# Mutational analysis of an antibody Fv against an Allomuricauda DUF3127 protein

The starting design was an antibody Fv modelled with both VH and VL resting on its target, a DUF3127 domain-containing protein from Allomuricauda. All structures and binding outcomes here were computed, and none was measured.

Target sequence: MDIDIIGVVHHKGEIETFGQNGFQKATVTMMTVEQNPQYYPVELWQHNTDLLDDLEEGKNYKIRCGLRGRIGETQNGSRAFLSLVGWKVTPL

Starting design: VH: QVQLVQSGAEVKKPGASVKVSCKASGYTFTKHSIHWVRQAPGQGLEWMGWIKPKSGETNFAQIFQGRVTLTRDTSISTAYMDLNRLKSDDTAVYYCARDPRGFEEDPDYGNQVWGAGTTVTVSS VL: DIQMTQSPSSLSASVGDRVTITCQASQDVSFFVNWYQQQPGKAPKLLIYDAKRLDTGVPSRFSGSGSGTDFTFTISSLQPEDIGTYYCQQSYGTHTFGGGTKLEIK

Structure prediction before any mutation:
């Protein structure tokens, strides 16, 4: 299931590397342009971290994201967690 | 047109090293990761590693760590694969491949692109 | 590195047949599985990435599914130009190809 996140790059995170296999991820916080702005953490995984160089803070983009949900264990029991995983960027 | 043009065939003796080049054209070289994949005669594909041309950061398959070096020269849009301490079972076709990139206004937006391959023969 | 066990190693099918190829990863790779086609004498071509996404320009008769450790590649209606060897590949950090499936047309 895919969804478009449209807005301004509020913050461009650094590439982080995880595990022995070298999985890479970066998070870009998108801010919507509306009266009460929403802030969405868009994750770029693996080779999509190459897109960081085209994303400028303060500039407007559409990022198509896959919805990735998982169950995680917390001290308060099982909880669902959602990630927005960006895979296509359209400058606006 | 996006292209990856690889250097010519090489014949080497065991214990030597080889350096295969991969010259990119038709796109912005620093915006796409480059992978190296080899294929021994009659065998399947074997991933060797990737390089990010902008930063020079690399990642390698475990069996190649310590023998393979991936580099690039951004001034001539060229990636390099060096394999040292060659053995006869390193005889293969060596491919470079560019990762796709999902930036729509890029003129090279779209597909993964492969070089035609470089045959390296290691024989005594 | 993560191992990919691909089956079958070869198969023969007729034009119009549904073809199914499977891969099993030695550990959970989420959706990080790609599928490649290689025709004789040519470089490999990416068909499916992230388990189910078609690469640009790839015909819709090709599809992929699965997550975790079990992955499936399908050709819904085999065409003469689909002859070749097909490879799965995990891309969770490092990469590993499966052993390949040689597809022949009867």
């Amino acid at each position: 299931m895919d969804i478009d996140i449209i807005g301004v790059v509020h913050h461009k995170g650094e590439i982080e590397t995880f595990g022995q296999n070298g999985f890479q991820k970066a998070t870009v916080t998108m801010m919507t342009v509306e009266q009460n702005p929403q802030y969405y953490p868009v994750e770029l995984w693996q080779h999509n971290t190459d897109l960081l160089d085209d994303l400028e803070e303060g500039k407007n983009y559409k990022i198509r994201c896959g919805l990735r949900g998982r169950i995680g264990e917390t001290q308060n029991g099982s909880r669902a967690f959602l990630s927005l995983v960006g895979w296509k960027v359209t400058p606006l | 047109q996006v292209q990856l043009v690889q250097s010519g065939a090489e014949v080497k003796k065991p214990g030597a090293s080889v350096k295969v080049s991969c010259k990119a054209s038709g796109y912005t070289f620093t915006k796409h990761s480059i992978h190296w994949v080899r294929q021994a005669p009659g065998q399947g594909l074997e991933w060797m590693g990737w390089i990010k041309p902008k930063s020079g950061e690399t990642n390698f398959a475990q069996i190649f760590q310590g023998r393979v070096t991936l580099t690039r020269d951004t001034s001539i849009s060229t990636a390099y694969m060096d394999l040292n301490r060659l053995k006869s079972d390193d005889t293969a076709v060596y491919y470079c491949a560019r990762d796709p990139r999902g930036f729509e206004e890029d003129p090279d937006y779209g597909n993964q692109v492969w070089g035609a391959g470089t045959t390296v023969t290691v024989s005594s | 590195d993560i191992q990919m066990t691909q089956s079958p190693s070869s198969l023969s099918a007729s034009v119009g047949d549904r073809v199914t190829i499977t891969c099993q990863a030695s550990q959970d790779v989420s959706f990080f599985v790609n599928w490649y086609q290689q025709q004789p004498g040519k470089a490999p071509k990416l068909l499916i990435y992230d388990a189910k996404r078609l690469d640009t320009g790839v015909p819709s008769r090709f599809s992929g599914s699965g997550s975790g450790t079990d992955f499936t590649f399908t050709i819904s209606s085999l065409q003469p130009e689909d002859i070749g060897t097909y490879y799965c590949q995990q891309s969770y950090g490092t990469h590993t190809f499966g052993g390949g499936t040689k597809l022949e047309i009867k």

Numbering is sequential along each chain. Binder residues are marked VH or VL, and unmarked residues belong to the target.

VH faced an acidic helical patch, where VH K31, K52 and K54 formed salt bridges with target D54, D50 and D53, respectively. CDR-H3 made backbone hydrogen bonds to strand residue V89, with VH F103 lying between helix and strand. VL set aromatic side chains against F23 and W45 and reached the loop residues N21 and Q46.

## 1. VH N59Q, R101Y and F103L with VL F32Y

Set against the starting design, the first incumbent, this variant was predicted to be a far weaker binder. The original residues had supplied a hydrogen bond to the N21 backbone, a salt bridge to D54 and aromatic packing around V89 and W45. The variant could not be placed reliably, so the loss could not be traced to any one contact.

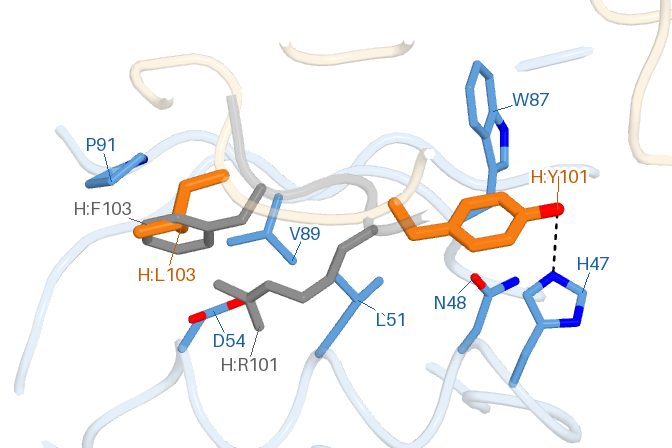
VH F103L and R101Y near L51, D54 and V89, with old side chains gray, new ones orange and target residues blue. Only one of the repeated predictions is pictured each time, with dashes for its possible hydrogen bonds; the discussion ignores those that don't recur across predictions.

## 2. VH G102S with VL R53Y

Judged against the incumbent, this design's modelled hold on the target was looser. VH G102 had hydrogen-bonded to the V89 backbone, while VL R53 had paired with D2 and rested on W87. Tyrosine cannot form that salt bridge, and serine allows fewer backbone conformations than glycine. Either could have mattered, but no dependable pose emerged.

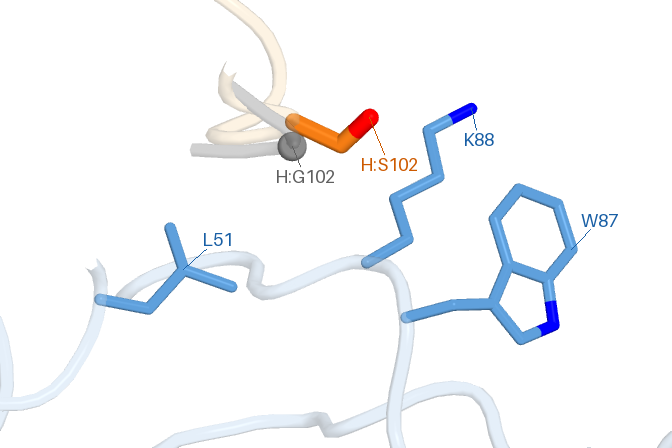
VH G102S beside L51, W87 and K88.

## 3. VH F103I and E104K

For this pair, the computed binding verdict was unfavorable. VH F103 had contacted L51, D54, V89 and P91, and VH E104 had hydrogen-bonded to V89 and T90. The new binding geometry was uncertain, leaving loss of the ring and added positive charge near K88 as possible causes.

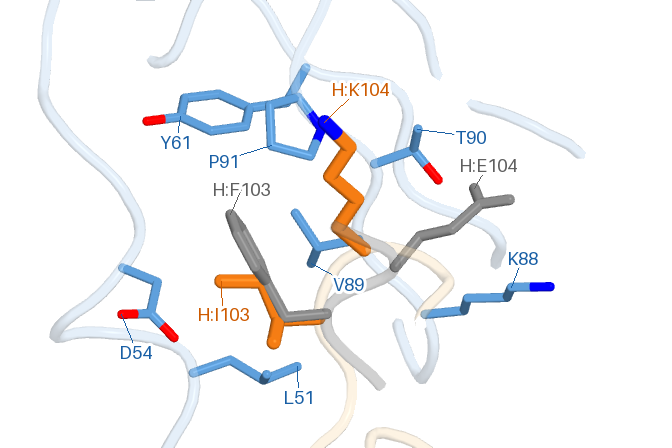
VH F103I and E104K among L51, D54, K88, V89 and T90.

## 4. VH K31N

The predicted affinity with VH K31N trailed that of the incumbent. The lysine had lain against D54 and formed a salt bridge with it. Although the variant had no reliable pose, this single mutation suggested that a short, neutral amide was a poor substitute for a positive charge beside the acidic helix.

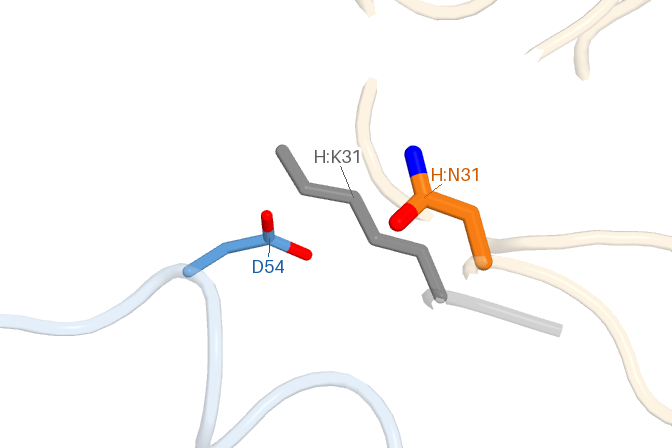
VH K31N next to D54.

## 5. VL F31Y

The model indicated that VL F31Y left the interface about as strong as before. Tyrosine packed against W45 and R68 just as phenylalanine had, so the added hydroxyl appeared to contribute little. The starting design remained the incumbent.

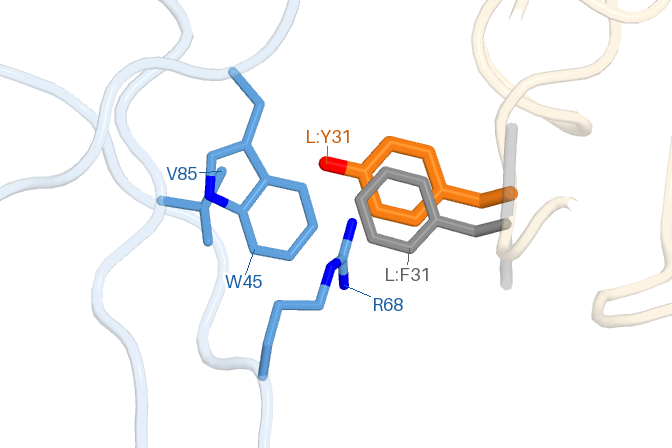
VL F31Y with W45, R68 and V85.

## 6. VL F32S

The VL F32S variant was predicted to be a stronger binder than the incumbent and replaced it. Phenylalanine had packed against F23, W45 and Q46, whereas serine only grazed W45. However, the backbones of VL Y92 and VL G93 gained hydrogen bonds to Q46, and VL S30 took over from VL F31 against W45. VH F103 lost its packing on L51. Removing the ring may have let CDR-L3 settle around Q46.

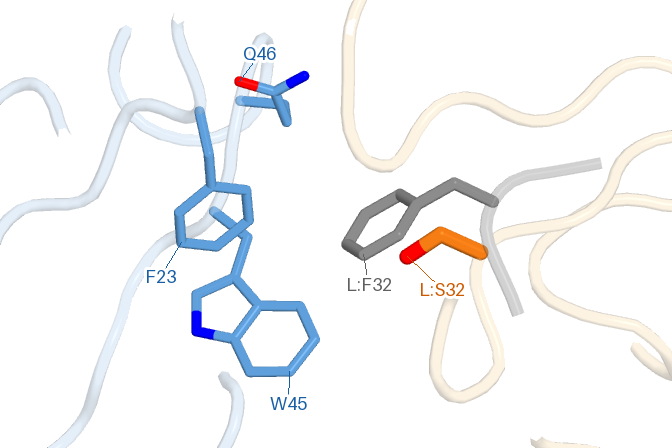
VL F32S facing F23, W45 and Q46.

## 7. VH F103I with VL S32F

This design's computed hold on the target was far looser than the incumbent's. At VH 103, isoleucine kept D54 and reached L51 but gave up V89 and P91. The restored VL phenylalanine met W45, while VL S30 lost that contact. Both the reversal of the earlier gain and the reduced strand packing plausibly contributed.

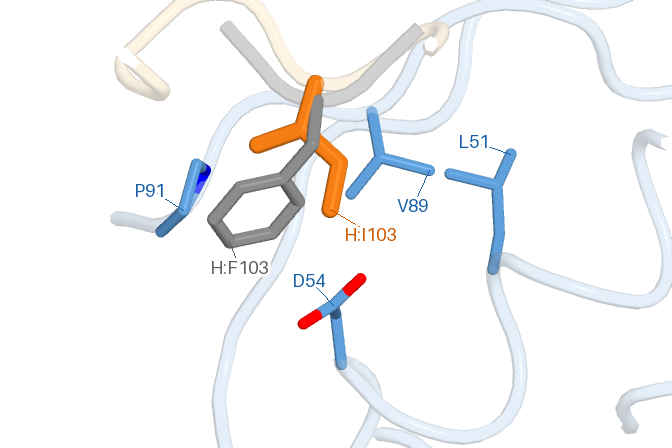
VH F103I amid L51, D54, V89 and P91.

## 8. VH S33K

The predicted verdict on VH S33K was strongly unfavorable. Serine had hydrogen-bonded to D50 through both backbone and side chain, but lysine merely brushed Q24, Q46, H47 and D50. Contacts from CDR-H2 to Q24, T49 and N21 also disappeared. Despite its complementary charge, lysine was probably too long for this site.

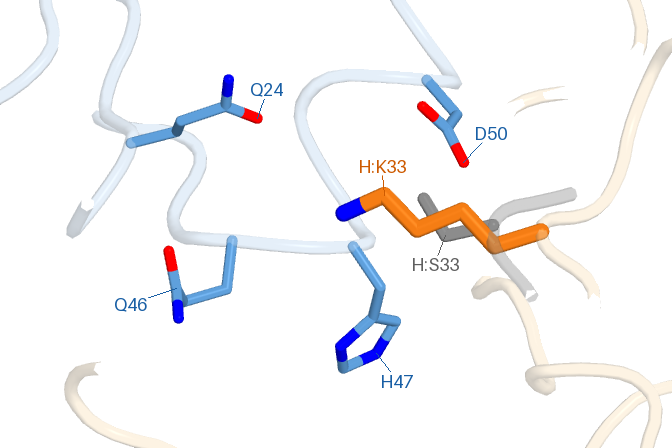
VH S33K near Q24, Q46, H47 and D50.

## 9. VH F103P with VL S30L, F31Y and S32F

The expected affinity of this combination fell far below the incumbent's. It removed the VH ring that had covered D54, V89 and P91 and added bulk to CDR-L1 near W45 and R68. Proline might have distorted CDR-H3, and the larger VL residues might have caused crowding, but no trustworthy pose was available to show either.

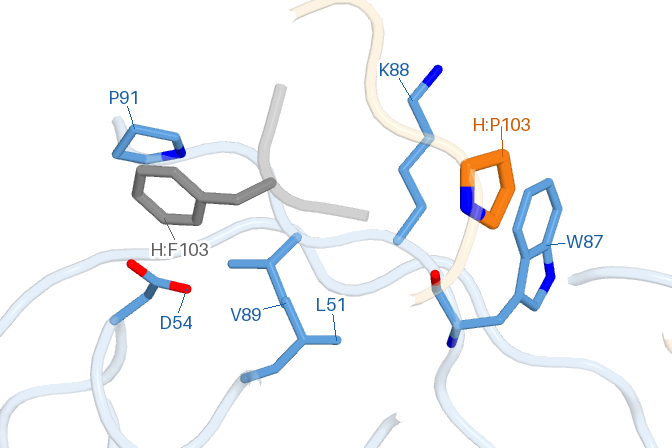
VH F103P near D54, V89 and P91, with the variant laid onto the earlier design's pose.

## 10. VH P100L, R101P and F103I with VL V29I

In the model, these mutations weakened the interface. VH P101 lost the arginine's salt bridge to D54 and scarcely reached L51. VH I103 kept the phenylalanine's partners, VH L100 still only skimmed H47, and VL 29 made no steady contact in either form. Backbone hydrogen bonds from VH G102 to V89 and from VL Y92 and VL G93 to Q46 were lost, suggesting that both CDR3 loops had shifted.

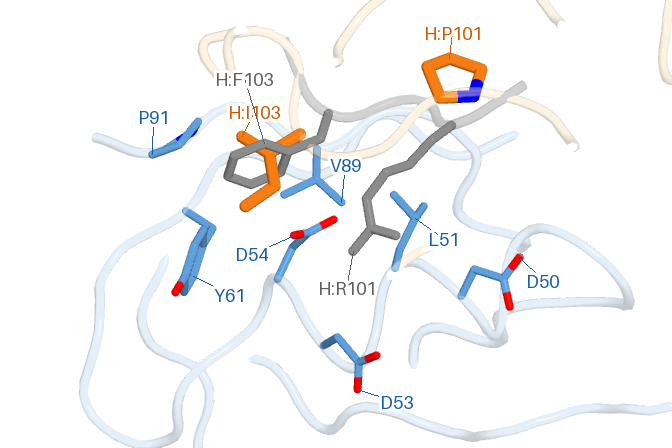
VH F103I and R101P with L51, D54, V89 and P91.

## 11. VH K52L with VL Y49F

Compared with the incumbent, this variant was a weaker predicted binder. VH K52 had hydrogen-bonded to T49 and paired with D50, whereas leucine made only marginal contact with D50. VL 49 packed against W87 with either ring, making the lost polar contacts the likelier cause.

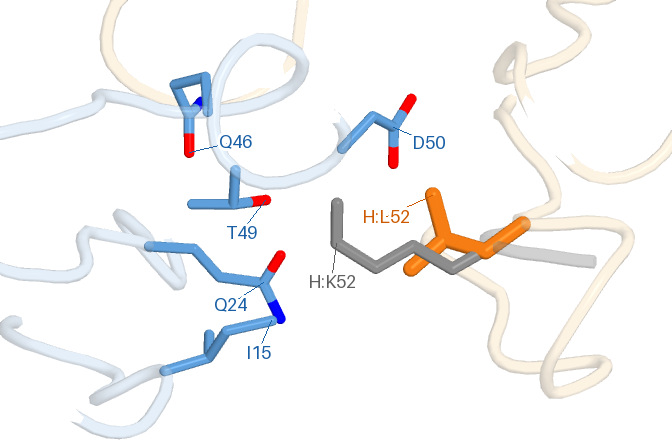
VH K52L beside Q24, T49 and D50.

## 12. VL T94H and H95Y

With this pair, the modelled hold on the target was firmer, and the design became the incumbent. VL H94 kept the threonine's packing on N21 and added G22 and a backbone hydrogen bond to N21. VL Y95 lightly touched H47 as well as Q46, which the histidine had also grazed. N21 gained a hydrogen bond from VL Q27 and lost one from VH N59. A closer fit to the N21 loop may explain the gain.

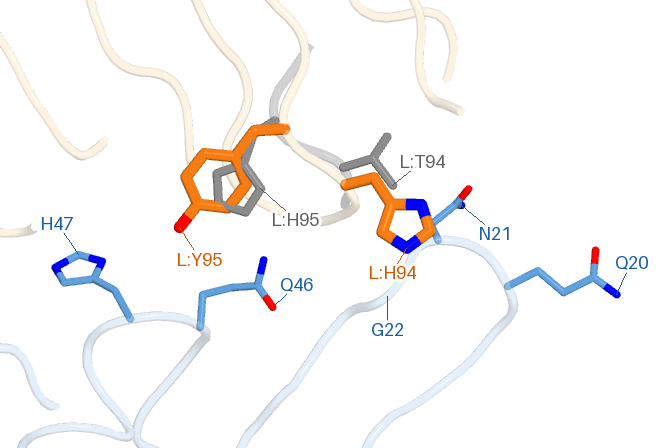
VL T94H and H95Y near N21, G22, Q46 and H47.

## 13. VH K52V and P100Y with VL H94N and Y95H

The computed verdict on this set was strongly unfavorable. VH V52 lost the lysine's bonds to T49 and D50. VL N94 kept the backbone bond to N21 but not the packing on N21 and G22, and VL H95 no longer reached H47. New packing of VH Y100 against H47 evidently did not compensate.

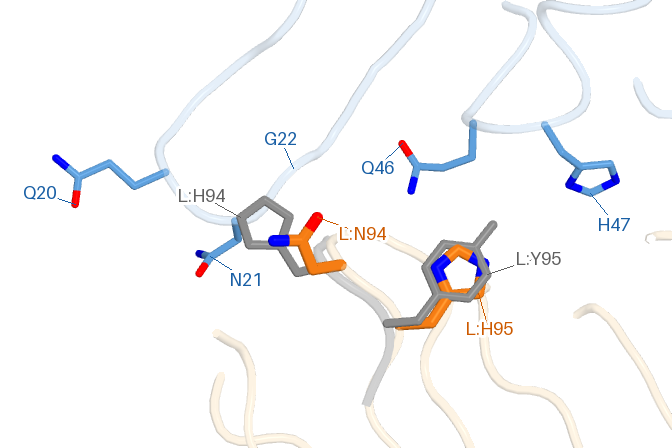
VL H94N and Y95H alongside N21, G22, Q46 and H47.

## 14. VH H32K, D99N and R101A with VL F31Y

The predicted affinity of this design exceeded the incumbent's, and all its mutations were carried forward. VH K32 still grazed D50, VH N99 stayed against H47 and VL Y31 against R68, while VH A101 gave up the salt bridge to D54. These direct contacts did not explain the gain. Elsewhere, VL Y95 acquired a hydrogen bond to the H47 backbone and VH Y109 packed against K88, which may have helped, although some other packing was lost.

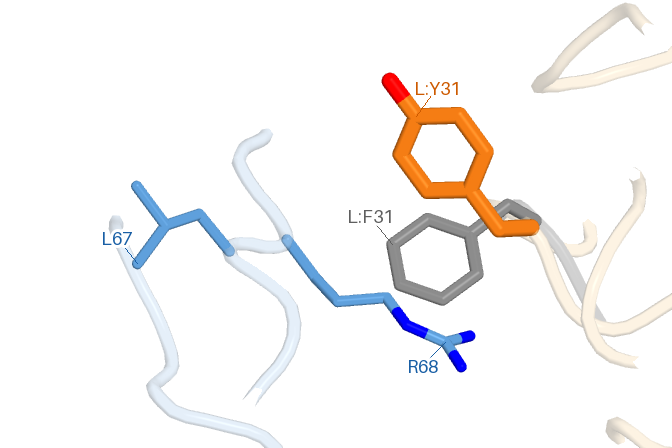
VL F31Y next to L67 and R68.

## 15. VL G93Y

According to the model, VL G93Y greatly weakened the interface. Tyrosine packed against N21 and hydrogen-bonded to its backbone, but the glycine's bond to Q46 vanished. So did the hydrogen bonds from VL S91 to Q46 and from VL Q27 and VL H94 to N21. CDR-L3 probably needed glycine's small size or flexibility to engage both target loops.

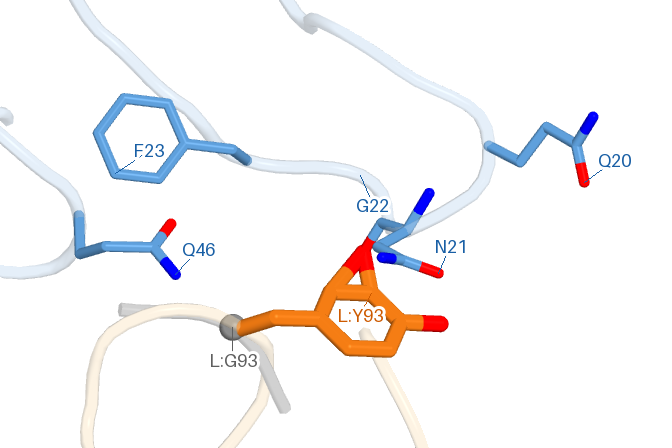
VL G93Y among N21, G22, F23 and Q46.

## 16. VH K52N and E105M with VL S30M and S32Y

Set against the incumbent, this variant was predicted to bind far more weakly. In the incumbent, VH K52 hydrogen-bonded to Q24 and T49, VH E105 lay against P91, and both VL serines hydrogen-bonded to R68. The replacements may have disrupted those polar contacts, but the variant's placement was too uncertain to tell.

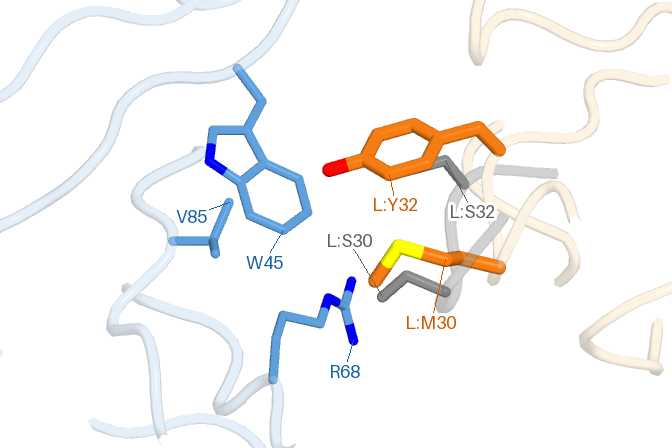
VL S32Y and S30M with W45, R68 and V85.

## The final design and what the target favors

Design 14 was the best overall and was predicted to bind far better than the start. It carried VL F32S from design 6, VL T94H and H95Y from design 12, and its own VH H32K, D99N and R101A and VL F31Y.

Final design: VH: QVQLVQSGAEVKKPGASVKVSCKASGYTFTKKSIHWVRQAPGQGLEWMGWIKPKSGETNFAQIFQGRVTLTRDTSISTAYMDLNRLKSDDTAVYYCARNPAGFEEDPDYGNQVWGAGTTVTVSS VL: DIQMTQSPSSLSASVGDRVTITCQASQDVSYSVNWYQQQPGKAPKLLIYDAKRLDTGVPSRFSGSGSGTDFTFTISSLQPEDIGTYYCQQSYGHYTFGGGTKLEIK

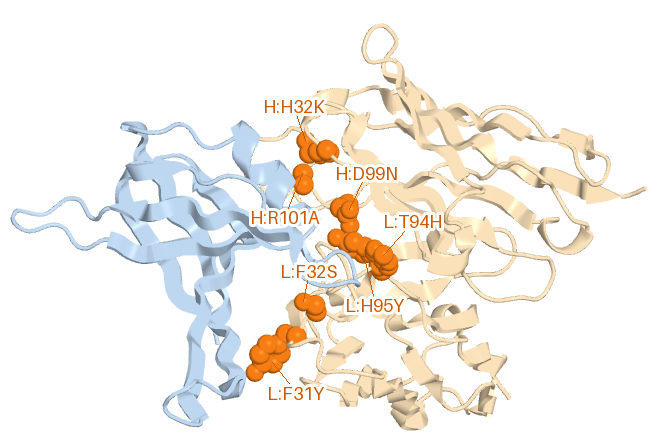
The final complex, with the target pale blue, the binder pale orange and side chains that differ from the start as orange spheres.

Along the acidic helix, the predictions favored lysine at VH 31 for D54, a small hydrogen-bonding serine at VH 33 for D50, and lysine at VH 52 for T49 and nearby Q24. At the V89 strand, they favored backbone pairing through VH G102 and VH E104, with phenylalanine at VH 103. Support for VH 52 and VH 102–104 came only from combined mutations.

On the VL side, they favored a small serine at VL 32 near R68 and glycine at VL 93 beside Q46. Histidine and tyrosine at VL 94 and 95, introduced together, engaged N21, Q46 and H47, while VL 31 accepted either phenylalanine or tyrosine. The changes to avoid were added bulk at VH 33, VL 32 or VL 93, loss of the helix-facing lysines at VH 31 and 52, and new side-chain packing gained at the expense of backbone hydrogen bonds.